Antibody Fv variants against a quorum-sensing-regulated virulence factor

The target was a quorum-sensing-regulated virulence factor from Cyclobacteriaceae.

Target sequence: MRLRDTDPMPFGKYQGTPMANVPDSYLLWLYSKYKEQVAEGKEIRGDSHRVMLYIENFGVHNLKP

Starting Fv, numbered sequentially along each chain: VH: QVQLVQSGAEVKKPGSSVKVSCKASGGNDDIAVASWVRQAPGQGLEYLGEVMLRLGHKNYNKKFKGRVTITADKSTSTAYMELSSLRSEDTAVYYCARPDERGFEDYLGIAYWGQGTMVTVSS VL: DVVMTQSPLSLPVTLGQPASISCRSSQSLVFSNGDTKLNWFQQRPGQSPRRLIYKVSNRASGVPDRFSGSGSGTDFTLKISRVEAEDVGVYYCMQEYQLSPTFGQGTKLEIK

Here is the predicted structure of the unmutated complex.
Amino acid sequence: MRLRDTDPMPFGKYQGTPMANVPDSYLLWLYSKYKEQVAEGKEIRGDSHRVMLYIENFGVHNLKP
Amino acid sequence: QVQLVQSGAEVKKPGSSVKVSCKASGGNDDIAVASWVRQAPGQGLEYLGEVMLRLGHKNYNKKFKGRVTITADKSTSTAYMELSSLRSEDTAVYYCARPDERGFEDYLGIAYWGQGTMVTVSS
Amino acid sequence: DVVMTQSPLSLPVTLGQPASISCRSSQSLVFSNGDTKLNWFQQRPGQSPRRLIYKVSNRASGVPDRFSGSGSGTDFTLKISRVEAEDVGVYYCMQEYQLSPTFGQGTKLEIK
Repeated sequence: MRLRDTDPMPFGKYQGTPMANVPDSYLLWLYSKYKEQVAEGKEIRGDSHRVMLYIENFGVHNLKP
Repeated sequence: QVQLVQSGAEVKKPGSSVKVSCKASGGNDDIAVASWVRQAPGQGLEYLGEVMLRLGHKNYNKKFKGRVTITADKSTSTAYMELSSLRSEDTAVYYCARPDERGFEDYLGIAYWGQGTMVTVSS
Repeated sequence: DVVMTQSPLSLPVTLGQPASISCRSSQSLVFSNGDTKLNWFQQRPGQSPRRLIYKVSNRASGVPDRFSGSGSGTDFTLKISRVEAEDVGVYYCMQEYQLSPTFGQGTKLEIK
């Protein structure tokens, strides 16, 4: 299911925090880890996939370090 | 295995400040967090705050906000906790702690503990 | 803040007998995905705390099978199936549901 800005972060350090309130730098770090896993041939599933899609829908270039 | 080495014991007068260091080695540095927890003699554990070494994000226990400053030097994997305006009730062992980073989804923020630093505040 | 309440605060146990420690939170620790960030630590005399259990029931690396955790919502239990001399110390529960973790008061386990 698609994450919206008001939905809670599903895991990790900011689990439970509304997605809009998760720090941009943390989301950028997570995205870099997902890209590493994909480059290694690993499949991204479940809540990791939902967060990856949220970041892509927001636009990675719109996240500020 | 993550190893955390803290600076040595300190004896301080009321009204002064103390700065405790915590150097990390081993483990994964990607989301290295340095949390600080204290334990007064014969008492339980009390969270002070934290810093994410690479990301710079900080969180403070509201009880200590304004007196606690937590910083990091990511080039040396060292975190610092400074407690100002010391009182006798700040006498405690101060611990640093790091997360278990086996997977970013399976996060445990306070997992590996330093040896502790005794801070004694007396006139 | 979430208040963590342990019982008993003092627990004398005969060697080889079971021990049980209760921890209750002032509010649910359960996230919408079912995760429950309730952790247990052991502090042996004169030592730093070490982790025992994370997310209610998962044993940390190097923790013997005789330690187990259970519970849900607001009520959690640490059990030691057969207490050994090395188990002497103080046991703490901790929540990571909030960004600022809080600890129980501790339960001192002693061999009687």

All structures were predicted, and every change in binding was computed from them rather than measured.

The first variant, VL N33→F, was predicted to impair binding relative to the starting Fv. In CDR-L1, the asparagine had hydrogen-bonded to target Q15 and to the backbone of target P10. A phenyl ring could make neither bond, which probably accounted for the loss, although the variant gave no reliable pose to inspect. The starting Fv remained the template, the best design so far and the basis for the next replacement.

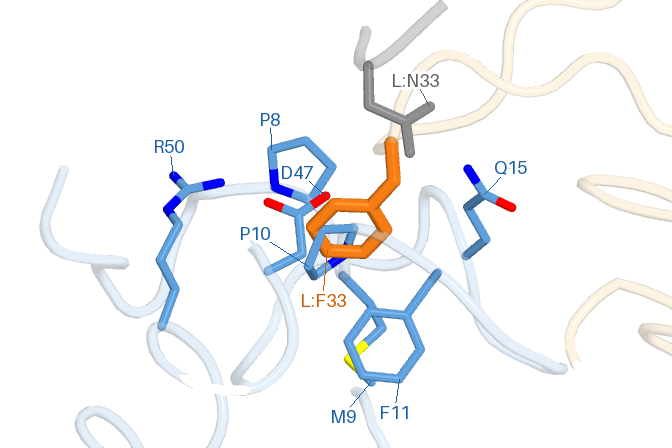
VL N33→F overlaid on the template's pose, with the old side chain gray, the new one orange and target residues, including P10, F11 and Q15, blue. The close-ups each come from a single predicted structure, whose polar contacts are dashed; the text counts only contacts that most of the models share.

VH E105→Y, in CDR-H3, was expected to reduce affinity sharply. The glutamate had rested against target F11 and hydrogen-bonded to both the side chain and the backbone of target S48. The tyrosine could not be placed with confidence, but its bulky ring and single hydroxyl seemed a poor substitute for a carboxylate accepting those bonds.

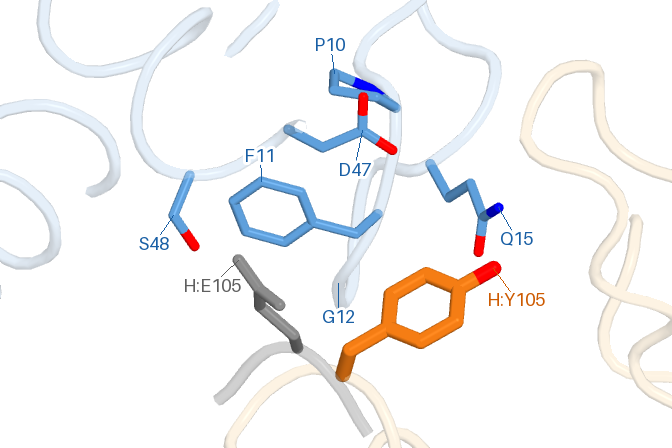
VH E105→Y overlaid on the template's pose, near target F11, G12 and S48.

In the same loop, VH E101→W was predicted to improve binding. The glutamate had made no lasting contact with the target, whereas the tryptophan lay against W29 on a target helix. The likely benefit was that an unengaged charge gave way to a broad aromatic surface able to cover another aromatic side chain. This variant became the template.

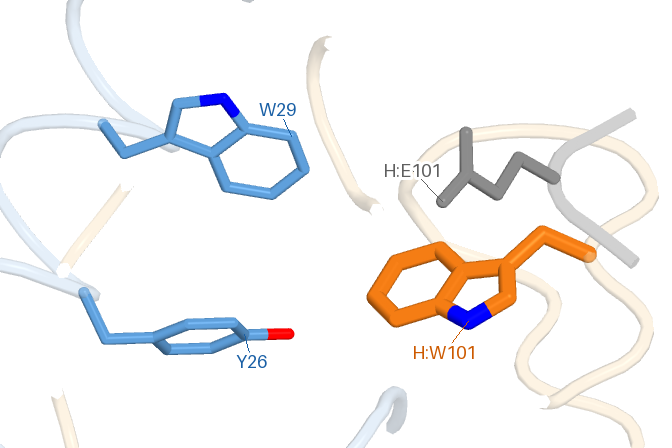
VH E101→W with target Y26 and W29.

On that background, VH H57→P in CDR-H2 was expected to enhance affinity. The histidine had touched target P23 and S25 and hydrogen-bonded to S25 and the Y26 backbone. Proline kept only the contact with P23, but the backbone of VH L55 now bonded to target S25, and VH W101 reached target Y26. Elsewhere, VL K37 lost its bond to the target G12 backbone. Proline may have restrained CDR-H2 in a shape that served its neighbours well enough to outweigh the lost bonds. It joined VH W101 in the template.

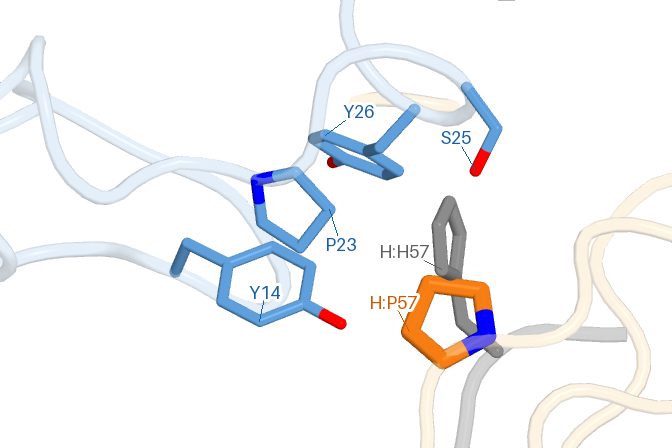
VH H57→P with target Y14, P23, S25 and Y26.

VH F104→E was predicted to impair binding severely. This CDR-H3 phenylalanine had sat among target W29, L30, K33 and Q37, a helical surface offering an indole ring and aliphatic carbon to pack against. No dependable pose emerged with glutamate. Any attraction to target K33 was presumably too little to repay the lost ring and the cost of burying a charge.

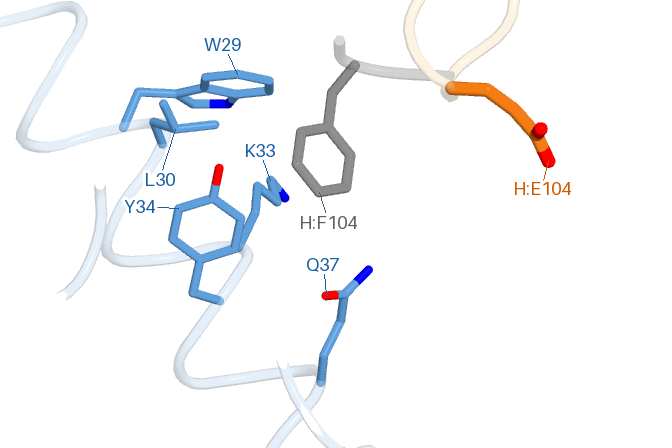
VH F104→E overlaid on the template's pose, among target W29, L30, K33, Y34 and Q37.

With VH Y107→G, a large reduction in affinity was expected. The tyrosine, also in CDR-H3, had covered G12 and K13 in a target loop, where the absence of a side chain at G12 plausibly let a flat ring approach the backbone. The variant's binding geometry was uncertain, but glycine removed that cover and may also have loosened CDR-H3.

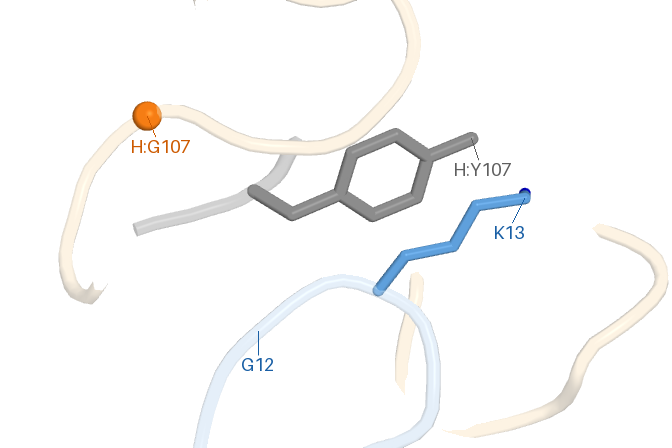
VH Y107→G with target G12 and K13.

In CDR-H1, VH V33→N was predicted to impair binding greatly. Valine had leaned on target K13, a residue with a long hydrocarbon stem beneath its charged tip. Asparagine, similar in size but polar, probably made a poorer partner for that stem, though its own contacts could not be established.

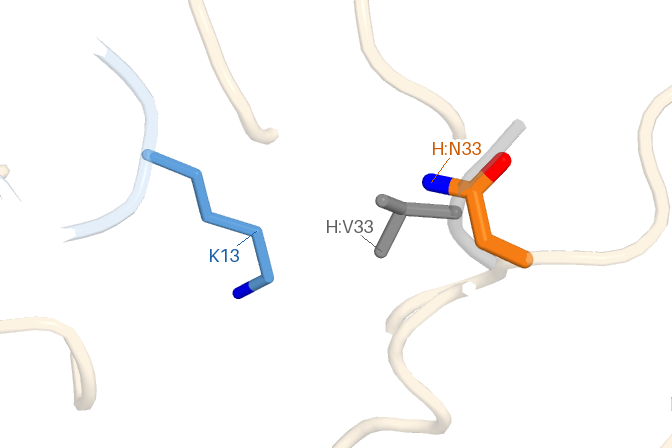
VH V33→N overlaid on the template's pose, beside target K13.

VH E105→N was expected to reduce affinity markedly. In this template the glutamate touched target F11, hydrogen-bonded to target S48 and made a backbone-to-backbone bond with target G12. The prediction did not settle on a pose for asparagine, which was shorter and neutral. Taken with the tyrosine result, this suggested that the site depended on glutamate's particular reach and hydrogen-bond acceptors.

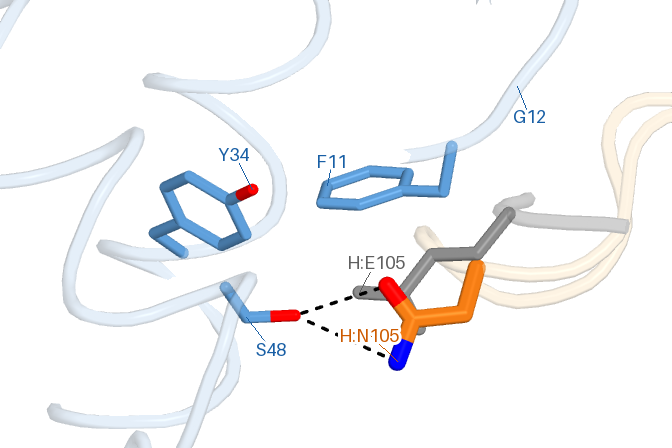
VH E105→N with target F11, G12, Y34 and S48.

For VL F31→L, the prediction was strongly impaired binding. The CDR-L1 phenylalanine had lain against target Q15. Leucine preserved the hydrophobic character, so the flat face or longer reach of the ring may have been what mattered. Without a trustworthy pose, those possibilities could not be separated.

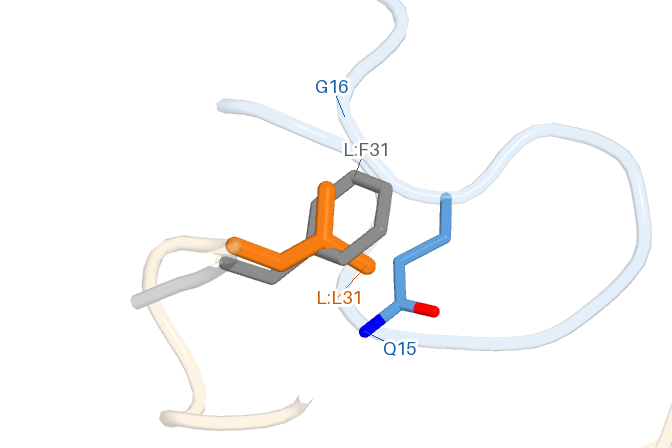
VL F31→L overlaid on the template's pose, near target Q15 and G16.

VH D30→V, in CDR-H1, was expected to reduce affinity substantially. The aspartate touched target W29 in the template and had formed a salt bridge with target K33 in the starting Fv. Valine might have seemed a reasonable neighbour for tryptophan, but it yielded no convincing complex. Losing a negative charge near K33 was one possible explanation.

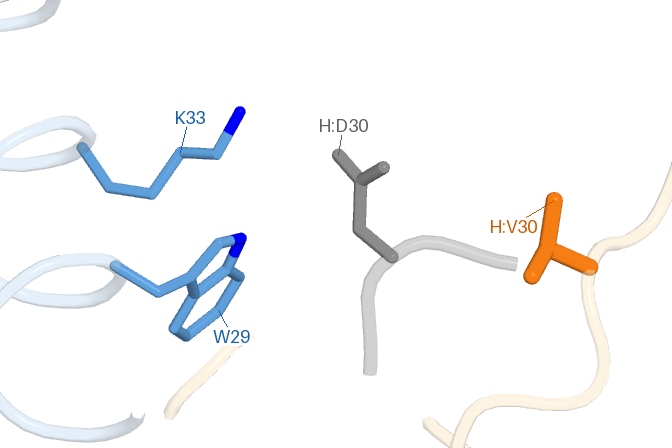
VH D30→V overlaid on the template's pose, near target W29 and K33.

VH F104→H was predicted to impair binding by a wide margin. Histidine retained an aromatic ring where phenylalanine had met target W29, L30, K33 and Q37, but its placement was unresolved. As the imidazole was smaller and more polar, aromaticity alone appeared insufficient for this patch.

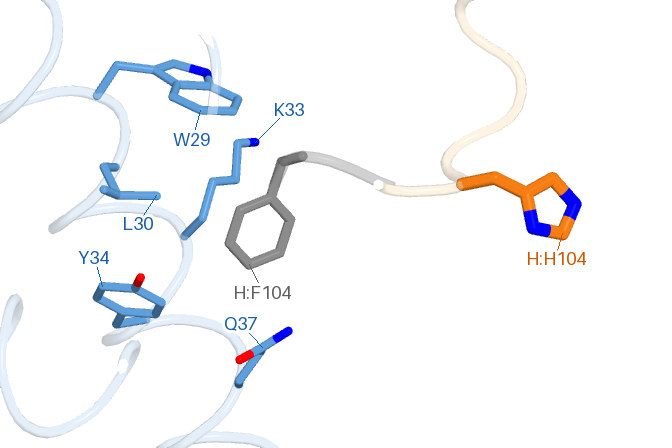
VH F104→H overlaid on the template's pose, among target W29, L30, K33, Y34 and Q37.

A steep reduction in affinity was expected for VH D30→Q. Where aspartate had touched target W29, glutamine found no persistent partner. VH W101 also lost a contact it had been making with target K13, although VL K37 regained its bond to the target G12 backbone. With both a nonpolar and a neutral polar replacement faring badly, the position seemed to favor aspartate's charge, its compact polar shape, or both.

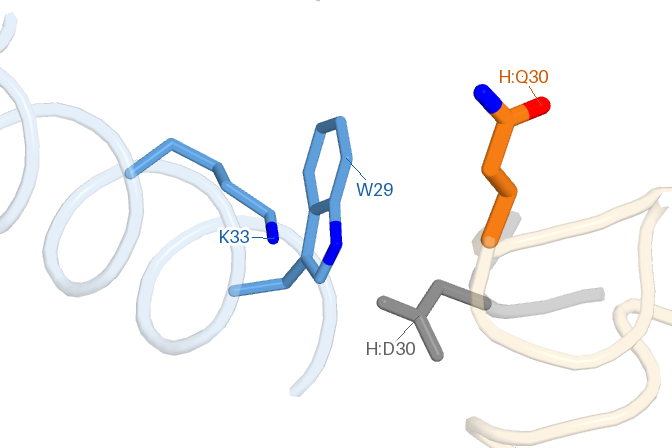
VH D30→Q with target W29 and K33.

VH F104→Q was predicted to impair binding heavily. A flexible amide replaced the ring that had contacted target W29, L30, K33 and Q37, and the complex could not be modelled reliably. Because glutamine was neutral, charge alone was unlikely to explain the earlier glutamate result. The simplest reading of all three replacements was that this surface needed a large hydrophobic side chain.

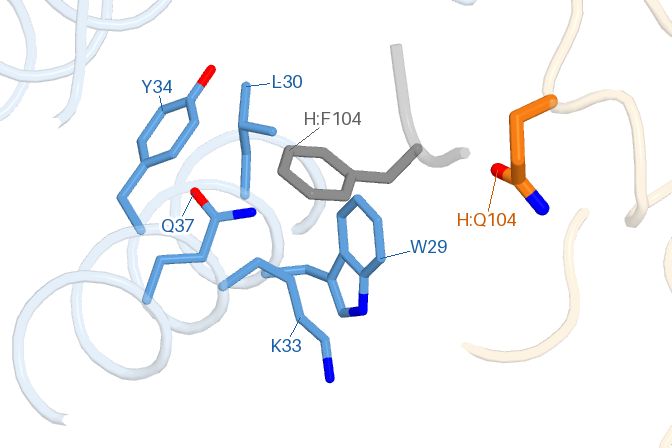
VH F104→Q overlaid on the template's pose, among target W29, L30, K33, Y34 and Q37.

The variant VH Y107→Q was expected to have much lower affinity than the template. Glutamine offered more bulk than glycine and could form hydrogen bonds, yet it lacked the broad ring that had lain over target G12 and K13. Its position remained uncertain, but the two results together pointed to ring packing as the tyrosine's likely contribution.

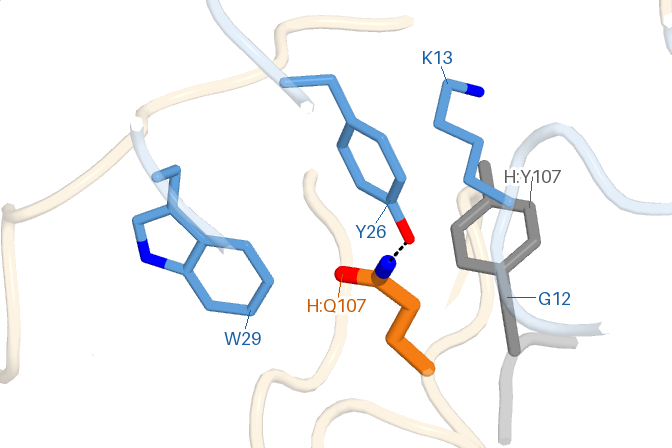
VH Y107→Q with target G12, K13, Y26 and W29.

In CDR-H2, VH E50→V was predicted to impair binding severely. The glutamate had formed a salt bridge with target K13, which was also flanked by VH V33, W101 and Y107. No clear binding mode was obtained, but valine would presumably have left the lysine's charge enclosed by largely nonpolar groups without its counter-charge.

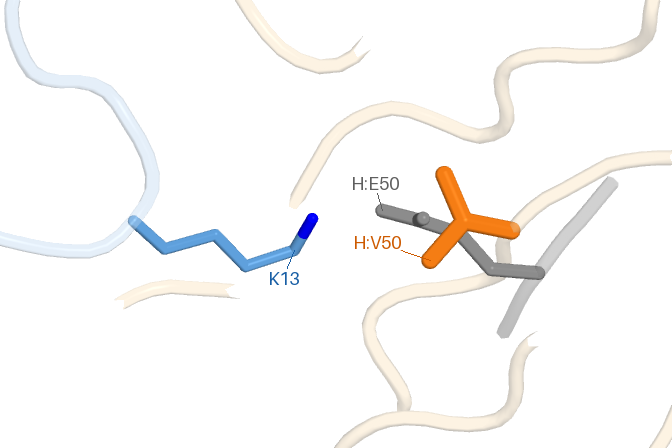
VH E50→V overlaid on the template's pose, beside target K13.

VH W101→S was expected to reduce affinity greatly. By this stage the tryptophan lay against target K13 and Y26, linking the loop and helical parts of the site. Serine, for which no firm pose was found, was probably far too small to span them. This supported the idea that the earlier gain came from adding the indole, beyond simply removing glutamate's charge.

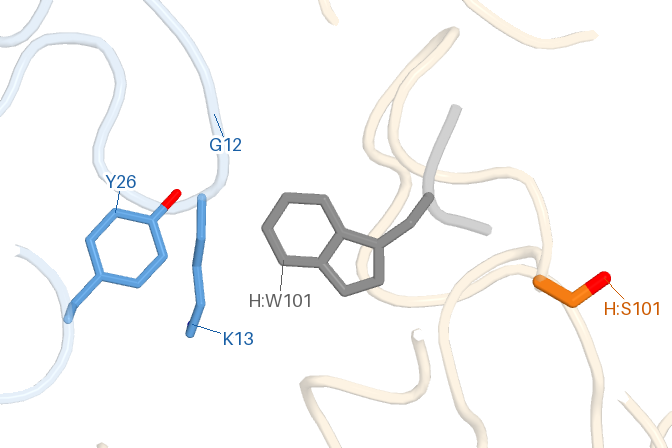
VH W101→S overlaid on the template's pose, near target G12, K13 and Y26.

VH P99→N, near the base of CDR-H3, was predicted to improve binding. Neither residue made a sustained contact with the target, so direct interactions did not explain the result. Elsewhere, VH E105 gained packing against target Y34 and VL K37 recovered its bond to the target G12 backbone, while VH M52 lost contact with target K13. Releasing proline's backbone constraint may have let CDR-H3 settle more favorably. The replacement was carried into the template.

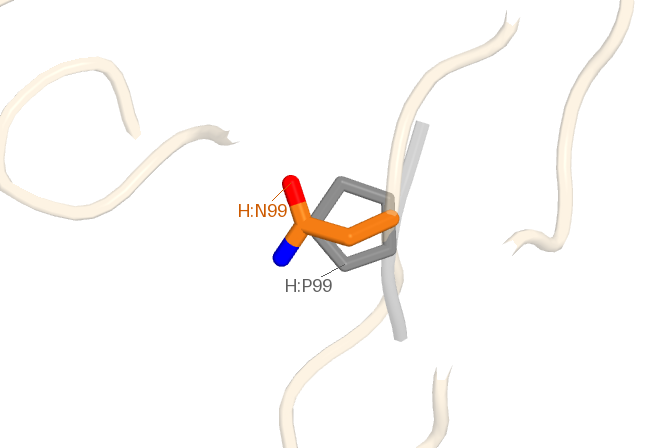
VH P99→N, with no target residue near enough to be drawn.

Against that template, VL K37→N was expected to reduce affinity sharply. The CDR-L1 lysine had lain along target Q15 and hydrogen-bonded both to it and to the target G12 backbone. Asparagine could not be located with any certainty, but it lacked the charged amino group and was probably too short to reach both partners. The template kept its lysine.

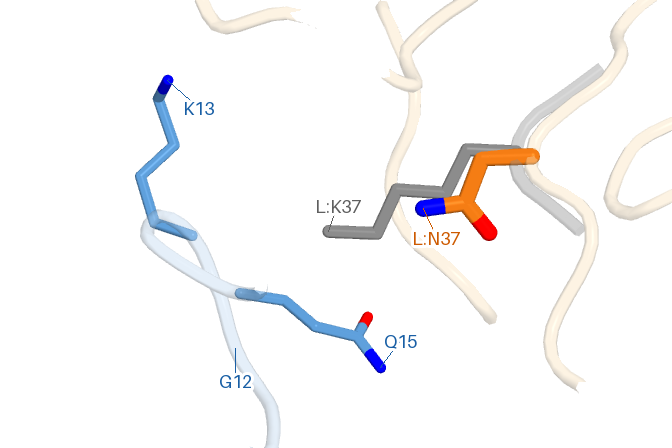
VL K37→N overlaid on the template's pose, near target G12, K13 and Q15.

The best design overall carried VH H57→P + P99→N + E101→W with VL unchanged. It had a confidently modelled interface and was predicted to bind far better than the starting Fv.

Final Fv: VH: QVQLVQSGAEVKKPGSSVKVSCKASGGNDDIAVASWVRQAPGQGLEYLGEVMLRLGPKNYNKKFKGRVTITADKSTSTAYMELSSLRSEDTAVYYCARNDWRGFEDYLGIAYWGQGTMVTVSS VL: DVVMTQSPLSLPVTLGQPASISCRSSQSLVFSNGDTKLNWFQQRPGQSPRRLIYKVSNRASGVPDRFSGSGSGTDFTLKISRVEAEDVGVYYCMQEYQLSPTFGQGTKLEIK

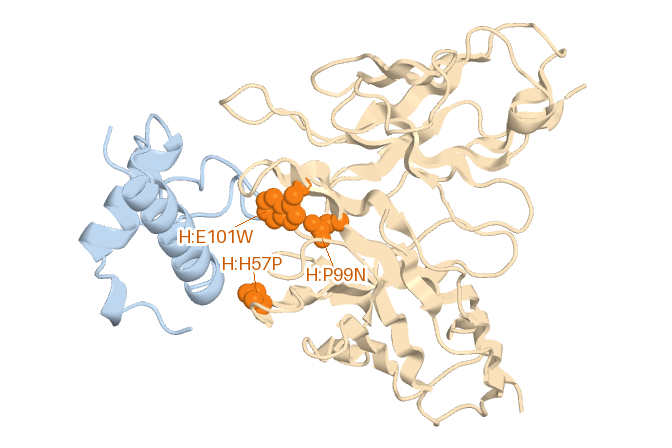
The whole final complex, with the target pale blue, the Fv pale orange and the side chains that differ from the start as orange spheres.

On the target's helical surface, the predictions favored large hydrophobic rings: phenylalanine at VH 104 against target W29, L30, K33, Y34 and Q37, and tryptophan at VH 101 reaching from target Y26 to G12 and K13. Around target K13 they favored a carboxylate at VH 50 to pair with the charge, with VH V33 and the ring of VH Y107 for packing. Target Q15 was best served by the ring of VL F31 and hydrogen bonds from VL N33 and the long VL K37, joined by VL D35, which was not varied. Glutamate was preferred at VH 105, where it bonded to target Y34 and S48 in the final model, and aspartate at VH 30 beside target W29. Proline at VH 57 and asparagine at VH 99 seemed to help indirectly, perhaps through loop shape.

The predictions argued against shrinking the interface rings or making them more polar, putting an amide in place of VH V33, exchanging hydrogen-bonding side chains for bulky aromatics, and neutralizing VH D30, VH E50, VH E105 or VL K37. They favored keeping those matched contacts and adding aromatic surface where, as at VH 101, a side chain within reach of the target had no steady partner.